A nanobody against a UBX domain-containing protein from Haemonchus placei

This site poses a mixed chemical problem. Its helices present greasy side chains beside charged ones, and an adjoining loop exposes backbone groups that need polar partners. A binder must cover the first kind of surface without stranding the second. The target is a UBX domain-containing protein from Haemonchus placei, and the binder is a nanobody of 123 residues. All structures and outcomes here come from computer prediction, and none is confirmed by experiment.

Target sequence, possibly a single domain of the protein: MCISRRGGLIFFICFFKEARKAKASGLPPPEASAPTQASSSPAPKTEYKEAMIQVRLPSGQAVRQSFGASEPLSAVRLWLEINHSDGTPFSLLMPFPRKLMTDEDYDKPLKELGLVPSANFVMTR

Starting nanobody: QVQLQESGGGLVQAGGSLRLTCALSERNDNILRLGWFRQPPGKEREFVASLLLINGKEHYTDSVKGRFTISRDNAENTLYLQMNSLKTEDTAVYYCAARVVIYRGGYYLPRYWGQGTQVTVSS

Computed backbone of the complex, before any changes:
């Protein structure tokens, strides 16, 4: 799938997709030789590094993907456009509190929007 | 910015075929999705078909499935819509569209439209 296009946005889109697959599978970073974590490590209490984002599609199906806390909301939108859209225009609605996400929101990190450690959206058409 | 130009529309009898063409102004490696929309008389623009460029996945609205085929010529930078078994309800202005990804501290996904080409299907 991600064949041989060094540089450019096509490569970044392909890499973006593969990074999301690796996160979903829980694969550790290969080169950093991730240390085997002890199950009794201190809880990562107030500093979450990731957000679990759930989106309810027009079909009624819910889909989930983890994102870095510092990633912008537009990364969530790109993920949906790649994996869960036919090209029909859509918006993202946060149901509680009710908020239709705007262009300004898409530039902000998930942490800044209060979407860490998790958030729910509805994909509306 | 991507400029799109449709051609190939016209008058055709029901049961006939047309092939629409959309020329893109330049190669653009940032295009995520190419697609066709149509606006029937007195109605809003509606989705017809799309092609996701990273994997070739095709989507069609139900009313055209099995009759219309979307395809792309990478060398000529051209998108096609082959329309077979045309019906009077396929009468519309057809638009091609490109959804682009721009990275500037975040992802911008603007959509660009062509000017449209008229397809009229007579009984």
């Amino acid at each position: 799938m991600c064949i041989s296009r060094r540089g450019g946005l096509i490569f970044f889109i392909c890499f973006f997709k593969e990074a999301r697959k690796a996160k979903a599978s829980g694969l550790p970073p290969p080169e950093a030789s991730a240390p085997t974590q002890a199950s009794s490590s201190p809880a990562p209490k107030t500093e979450y590094k990731e957000a679990m984002i759930q989106v309810r599609l027009p079909s009624g199906q819910a889909v989930r993907q983890s994102f870095g806390a510092s990633e912008p909301l537009s990364a969530v939108r790109l993920w949906l456009e790649i994996n869960h859209s036919d090209g029909t225009p859509f918006s993202l609605l946060m149901p509680f509190p009710r908020k239709l996400m705007t262009d300004e929101d898409y530039d902000k990190p998930l942490k800044e929007l209060g979407l860490v450690p998790s958030a729910n959206f509805v994909m509306t058409r | 910015q991507v400029q799109l130009q449709e051609s190939g529309g016209g008058l055709v009898q029901a049961g006939g075929s047309l092939r629409l063409t959309c020329a893109l102004s330049e190669r653009n490696d940032n295009i995520l999705r190419l697609g066709w929309f149509r606006q029937p008389p007195g109605k809003e623009r509606e989705f017809v078909a799309s092609l996701l460029l990273i994997n070739g996945k095709e989507h069609y609205t139900d009313s055209v499935k099995g009759r219309f085929t979307i395809s792309r010529d990478n060398a000529e930078n051209t998108l096609y819509l082959q329309m077979n078994s045309l019906k009077t309800e396929d009468t519309a202005v057809y638009y091609c569209a490109a959804r682009v990804v721009i990275y500037r501290g975040g992802y911008y996904l603007p959509r660009y439209w062509g000017q449209g080409t008229q397809v009229t299907v007579s009984s």

Numbering runs sequentially along each chain and follows no antibody scheme. Every mutation is in the binder, and each step is compared with the working design, the best one so far.

1. Q: What is the predicted net effect on binding of p.Ile54Met/p.Tyr107Glu? A: A large net loss. Binder Ile54 in CDR2 rests on target Ile13. Binder Tyr107 in CDR3 lies against target Phe16, Ser74, Ala75 and Leu78, and its backbone hydrogen-bonds to Ser74. The variant cannot be placed reliably. A charge on this largely nonpolar patch is a plausible cause, though the methionine may contribute.

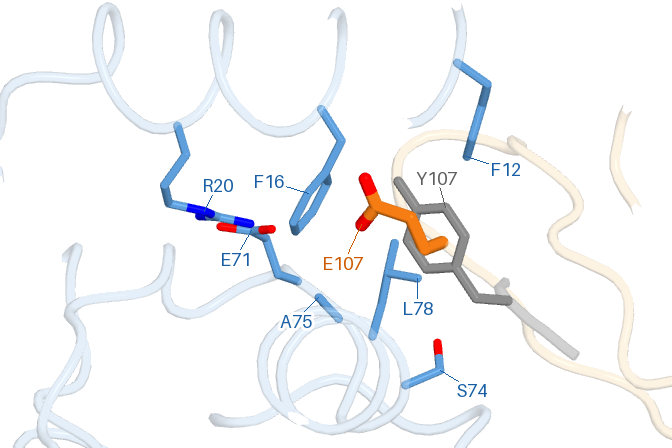
Position 107 in p.Tyr107Glu near target Phe16, Ser74, Ala75 and Leu78, with the old side chain gray, the new one orange and target residues blue. Here and below, any dashes link polar atoms that lie close in one sampled model; a bond that most other predictions lack is treated as absent in the text.

2. Q: Is p.Leu52Gly/p.Ile54Lys predicted to weaken the interaction? A: Yes, severely. In CDR2, Leu52 grazes target Ile82 and Ile54 covers target Ile13. Glycine removes one greasy side chain and lysine adds charge to the other position. Either could explain why no dependable complex emerges.

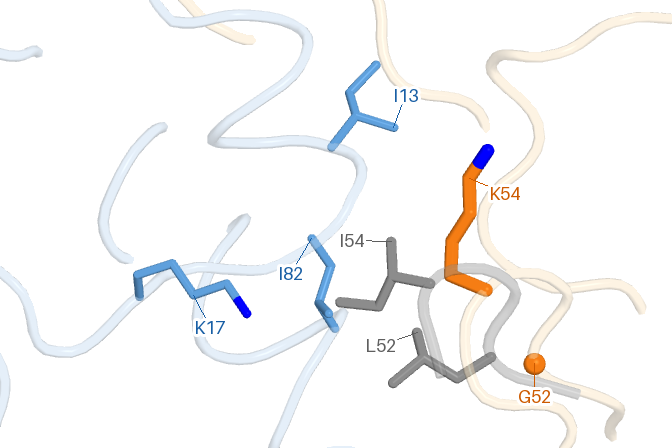
Mutations p.Leu52Gly/p.Ile54Lys with target Ile13, Lys17 and Ile82.

3. Q: What impact does p.Asp29Trp/p.Val101Tyr have on modelled binding strength? A: It falls sharply. Asp29 in CDR1 skims target Leu9 and Ile10, while Val101 in CDR3 nestles among target Leu9, Ile13 and Leu78. The variant has no trustworthy binding position. The large rings may crowd the site, but their effects cannot be separated.

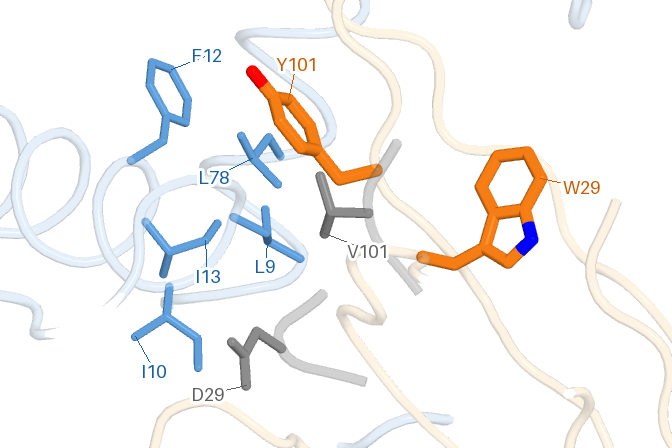
Mutations p.Asp29Trp/p.Val101Tyr with target Leu9, Ile10, Ile13 and Leu78.

4. Q: How is predicted binding affected by p.Gly105Ala? A: Hardly at all. This CDR3 position only brushes target Pro72, with or without the methyl group. Elsewhere, binder Arg111 loses its hydrogen bond to the backbone of target Gly87, at no evident cost. The starting sequence remains the working design.

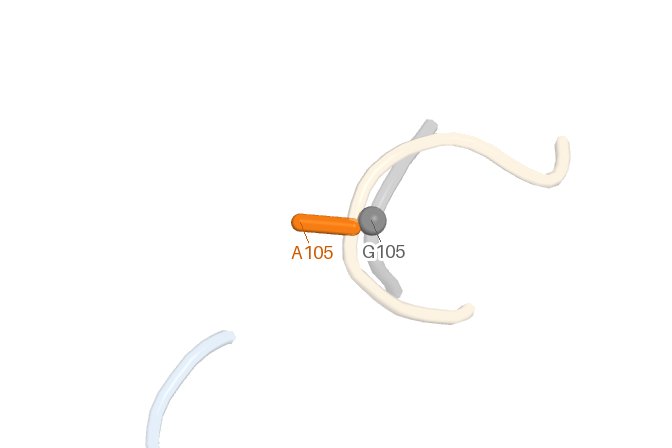
Mutation p.Gly105Ala, with no target residue near enough to be drawn.

5. Q: What net effect on binding is expected from p.Leu109Phe? A: A net gain. Leu109 in CDR3 lies against target Leu78 and Glu81, and phenylalanine keeps both while reaching target Arg77. The broad ring probably covers more of this helix, including the nonpolar stems of its charged residues. Contact with Glu81 is also gained by binder Leu32 and reduced for binder Arg99. Phe109 joins the working design.

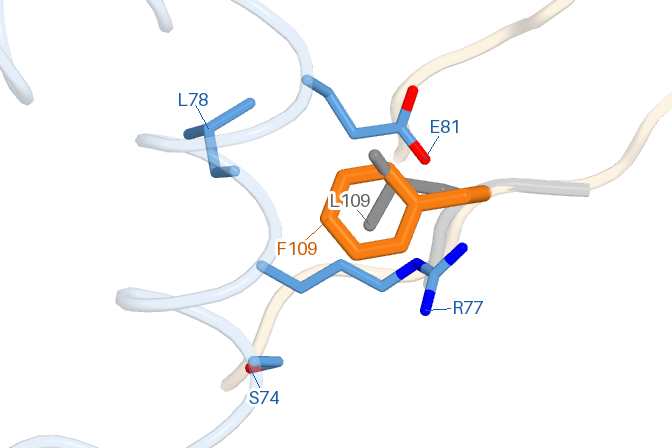
Mutation p.Leu109Phe with target Arg77, Leu78 and Glu81.

6. Q: Does p.Ser50Arg/p.Gly106Leu weaken the modelled interaction? A: Yes, greatly. Ser50 in CDR2 hydrogen-bonds to the backbone of target Asp86, and Gly106 in CDR3 sits lightly by target Pro72 and Ser74. Both replacements are much bulkier, and the complex becomes uncertain. Crowding at either position could be responsible.

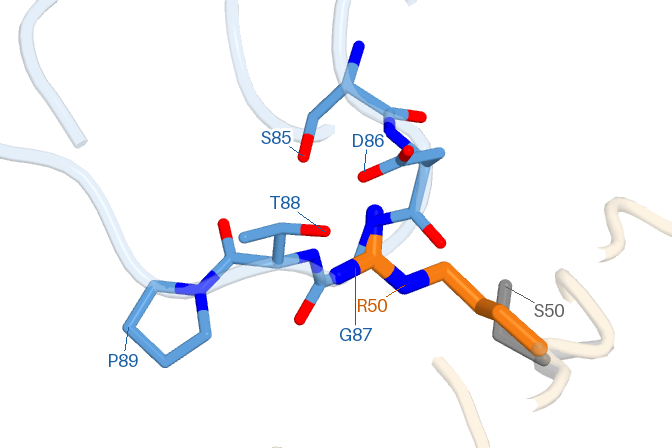
Mutation p.Ser50Arg, overlaid on the earlier pose, with the target loop from Ser85 to Pro89.

7. Q: What is the impact of p.Ser50Glu on predicted binding strength? A: It drops steeply. With no convincing complex left, this single mutation shows that binder position 50 is sensitive. Glutamate brings negative charge toward target Asp86, but the oppositely charged arginine also appears in a losing variant. The simpler inference is that the loop backbone suits a small hydroxyl partner.

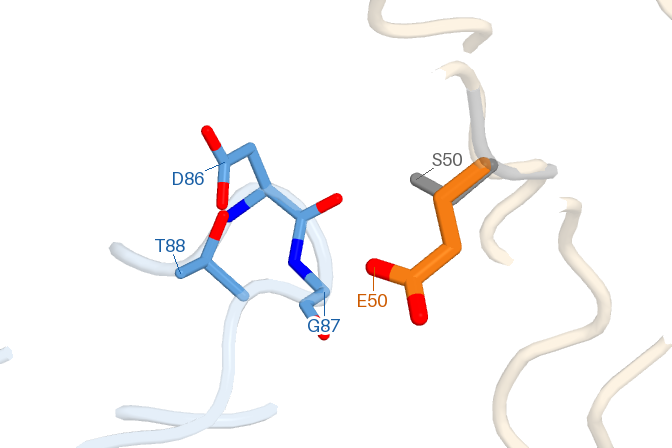
Mutation p.Ser50Glu, overlaid on the earlier pose, with target Asp86, Gly87 and Thr88.

8. Q: How does p.Ile102Val/p.Gly106Ala affect computed binding? A: Positively. CDR3 position 102 has no lasting target contact as either residue. At binder position 106, alanine turns a glancing touch into firm contact with target Pro72. A methyl group may fill a small gap that the leucine of step 6 overfills, although neither is tested alone. Both mutations are carried forward.

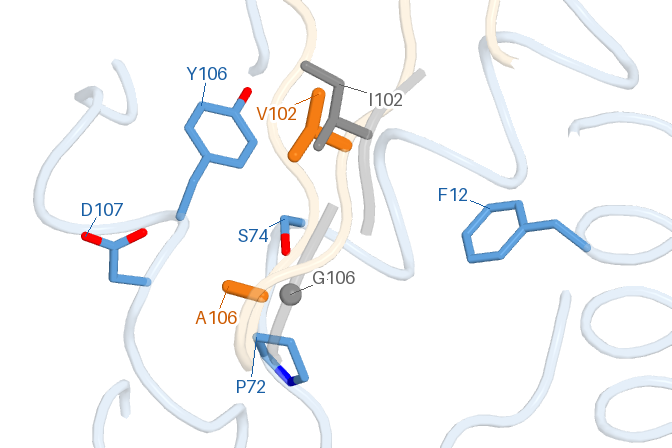
Mutations p.Ile102Val/p.Gly106Ala with target Phe12, Pro72 and Ser74.

9. Q: What is the net effect of p.Leu32Ile/p.Arg111Tyr on predicted binding? A: A net loss. In CDR1, Leu32 lightly touches target Ile13, Glu81 and Ile82, and isoleucine no longer reaches Ile82. In CDR3, Arg111 skirts target Gly87 and Pro89, whereas tyrosine hydrogen-bonds to the Gly87 backbone. These small changes do not explain the decline, and the working design stands.

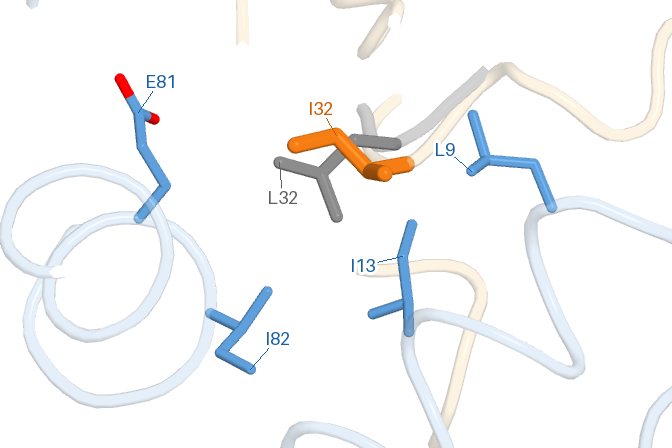
Mutation p.Leu32Ile with target Leu9, Ile13, Glu81 and Ile82.

10. Q: Is p.Tyr107Leu/p.Arg111Tyr expected to weaken the interaction? A: Yes, by a wide margin. Binder Leu107 retains target Phe12 and Ser74 but gives up Phe16, Ala75, Leu78 and the backbone hydrogen bond. Binder Tyr111 bonds to target Gly87 and leans on Pro89. Amid other rearrangements, binder Val101 leaves target Leu78 and binder Ala106 trades target Pro72 for Asp107. Leucine probably cannot span the patch as tyrosine does, though the blame may be shared.

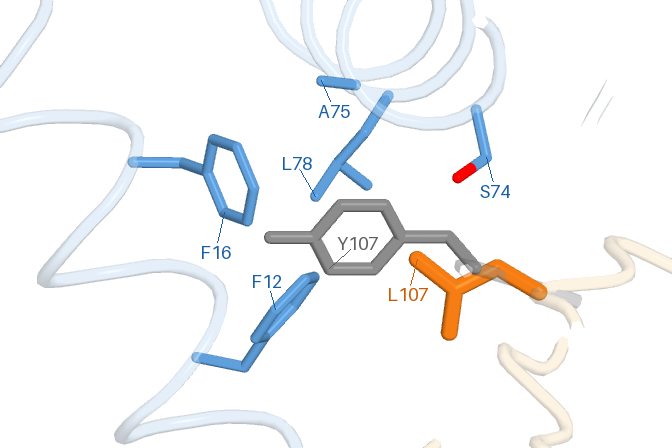
Mutation p.Tyr107Leu with target Phe12, Phe16, Ser74, Ala75 and Leu78.

11. Q: What does p.Arg33Met/p.Ser50Thr do to modelled binding strength? A: It decreases greatly. Arg33 in CDR1 hydrogen-bonds to the backbone of target Glu81 and Ser85 and lies along Asp86 and Gly87. Methionine cannot donate those bonds. Threonine keeps the hydroxyl at binder position 50 but adds a branch beside the target loop. The variant finds no secure placement, and this pair leaves the cause open.

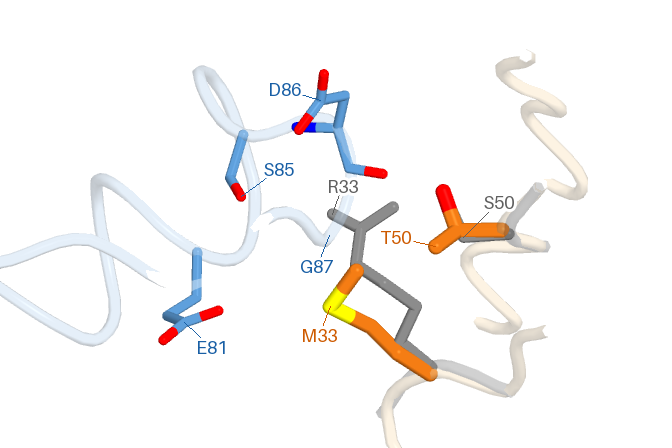
Mutations p.Arg33Met/p.Ser50Thr, overlaid on the earlier pose, with target Glu81, Ser85, Asp86 and Gly87.

12. Q: How is expected binding affected by p.Phe109Tyr? A: Very negatively. One added hydroxyl on the ring that covers target Arg77, Leu78 and Glu81 is enough to make the complex unreliable. Since both leucine and phenylalanine fit here, the hydroxyl may clash or be buried without a partner.

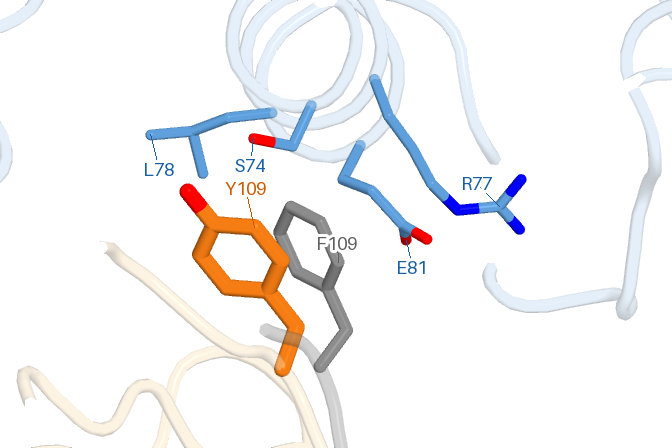
Mutation p.Phe109Tyr, overlaid on the earlier pose, with target Ser74, Arg77, Leu78 and Glu81.

13. Q: What net change in binding is predicted for p.Arg33Leu? A: A large net loss. Replacing this binder arginine alone leaves no credible complex. Leucine, like methionine in step 11, offers nothing to the backbone carbonyls of target Glu81 and Ser85, which suggests that the arginine's hydrogen bonds anchor the binder.

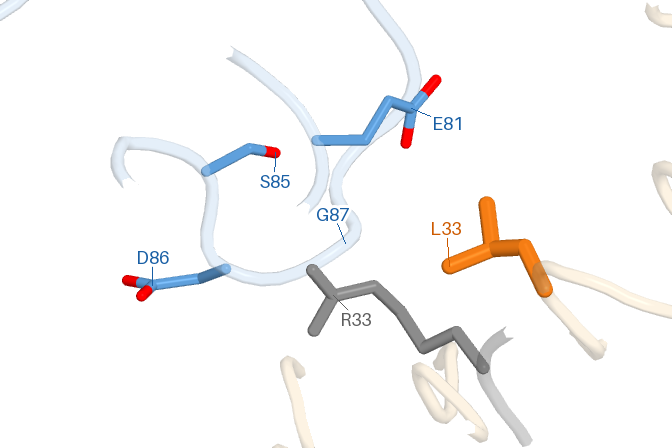
Mutation p.Arg33Leu with target Glu81, Ser85, Asp86 and Gly87.

14. Q: Does p.Arg99Lys/p.Tyr108His weaken the computed interaction? A: Yes, markedly. In CDR3, Lys99 preserves the arginine's salt bridge with target Glu81 and its closeness to the like-charged target Arg77. Binder Tyr108 touches and hydrogen-bonds to target Asp107, whereas histidine meets target Arg77, Phe90 and Ser91 and bonds to the Phe90 backbone. The whole binder shifts: its Arg33 gains a salt bridge with target Glu81 but loses Ser85 and Asp86, and its Ala106 leaves target Pro72. The new contacts apparently cannot make up for the old, and either mutation could drive the shift.

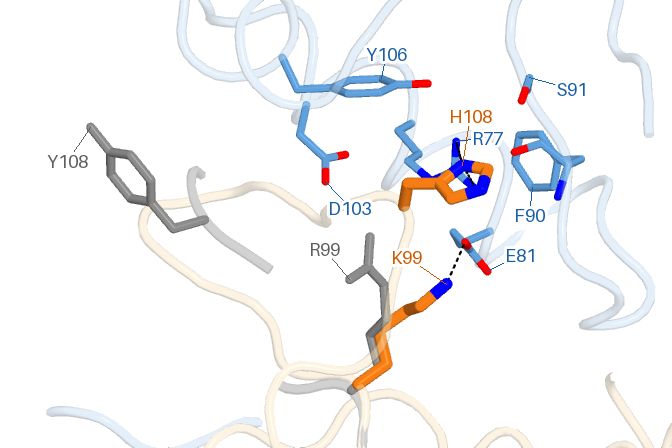
Mutations p.Arg99Lys/p.Tyr108His, with the earlier binder overlaid on the variant's pose, near target Arg77, Glu81, Phe90 and Ser91.

15. Q: What impact does p.Leu52Asn/p.Pro110His have on predicted binding strength? A: It increases. Binder Leu52 only grazes target Glu81 and Ile82, but asparagine hydrogen-bonds to the Ile82 backbone. CDR3 position 110 has no persistent target contact before or after. The new bond is the visible explanation, though histidine could act through loop shape. Both mutations enter the working design.

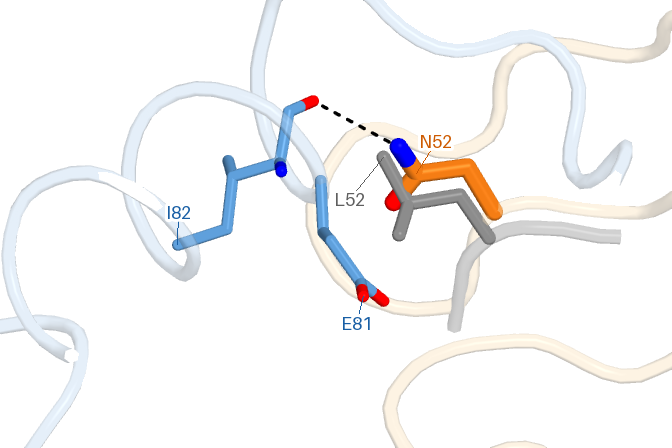
Mutation p.Leu52Asn with target Glu81 and Ile82.

16. Q: How does p.Tyr103Leu affect modelled binding? A: Not appreciably. Either residue at this CDR3 position rests on target Phe12, so the contact seems to need nonpolar surface more than a ring. The working design keeps tyrosine.

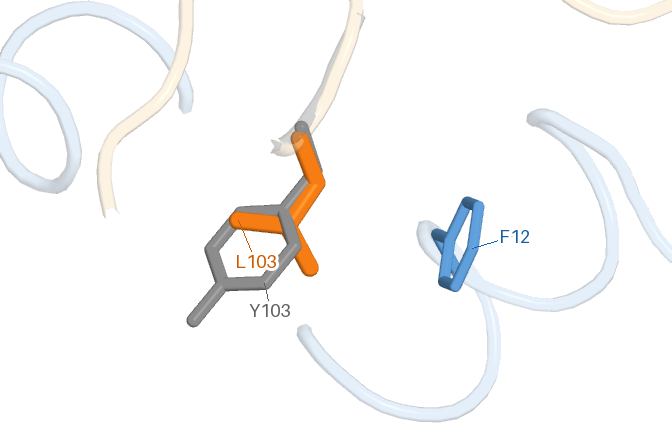
Mutation p.Tyr103Leu with target Phe12.

17. Q: What is the expected net effect of p.Ile31Phe on binding? A: Essentially none. Ile31 in CDR1 just reaches target Leu9, and phenylalanine makes no consistent contact. Elsewhere, binder Leu32 picks up target Leu78, binder Ile54 picks up target Lys17, and binder Phe47 leaves target Gly87. The position appears peripheral, and the mutation is not kept.

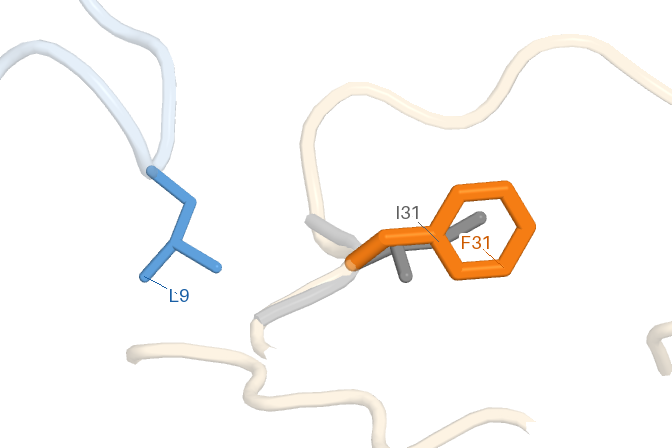
Mutation p.Ile31Phe with target Leu9.

18. Q: Is p.Leu32Ile/p.Asn52Arg predicted to weaken the interaction? A: Yes, strongly. In the working design, Leu32 rests on target Glu81 and Asn52 bonds to the backbone of target Ile82. The variant docks differently, with Ile32 just touching target Asp103 and Arg52 finding no stable partner. Arginine may be too long for the asparagine's place, but Ile32 also features in the loss at step 9, so neither can be singled out.

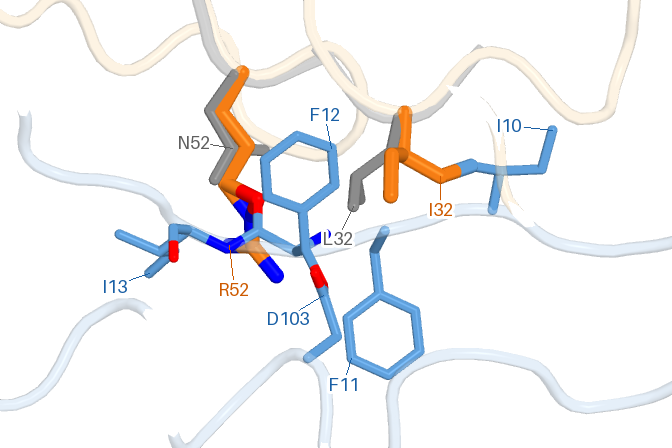
Mutations p.Leu32Ile/p.Asn52Arg, with the earlier binder overlaid on the variant's pose, near target Ile10, Phe12, Ile13 and Asp103.

The best design overall comes from step 15 and carries p.Leu52Asn/p.Ile102Val/p.Gly106Ala/p.Leu109Phe/p.Pro110His. Its interface is modelled with confidence, and its predicted binding is far better than that of the starting nanobody.

Final sequence: QVQLQESGGGLVQAGGSLRLTCALSERNDNILRLGWFRQPPGKEREFVASLNLINGKEHYTDSVKGRFTISRDNAENTLYLQMNSLKTEDTAVYYCAARVVVYRGAYYFHRYWGQGTQVTVSS

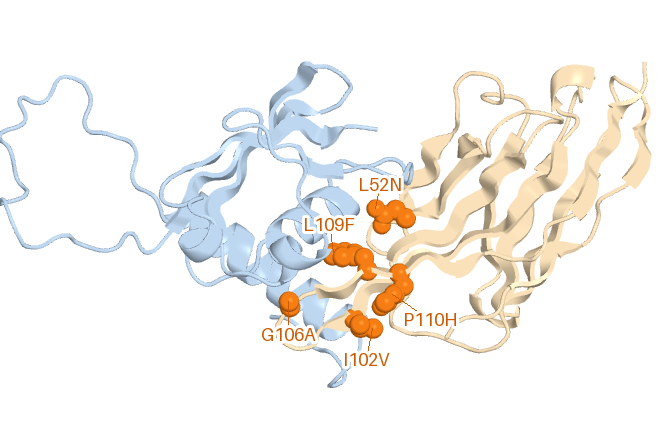
The whole final complex, with the target pale blue, the binder pale orange and side chains that differ from the start as orange spheres.

On the target's nonpolar surface, the predictions favor closely fitted side chains. The binder uses Tyr107 across target Phe16, Ser74, Ala75 and Leu78, Val101 against target Leu9 and Leu78, and Ile54 against target Ile13 and Ile82. The best-supported improvement is an unsubstituted phenyl ring at binder position 109, over target Arg77, Leu78 and Glu81. A small alanine at binder position 106 appears to suit target Pro72.

Along the target backbone from Glu81 to Asp86, the predictions favor hydrogen-bond donors of the appropriate length: binder Arg33, Ser50 and probably Asn52. Binder framework residues Phe37 and Phe47 cover the adjoining target loop. Binder Arg99 and Tyr108, paired with target Glu81 and Asp107 respectively, are worth retaining, while binder positions 31, 103 and 105 tolerate the replacements tried.

The clearest things to avoid, by these predictions, are leucine at binder position 33, glutamate at 50 and tyrosine at 109. Paired mutations also argue, less certainly, against removing the ring at 107, adding charge at 52 or 54, placing isoleucine at 32, or putting large side chains at 101 or 106.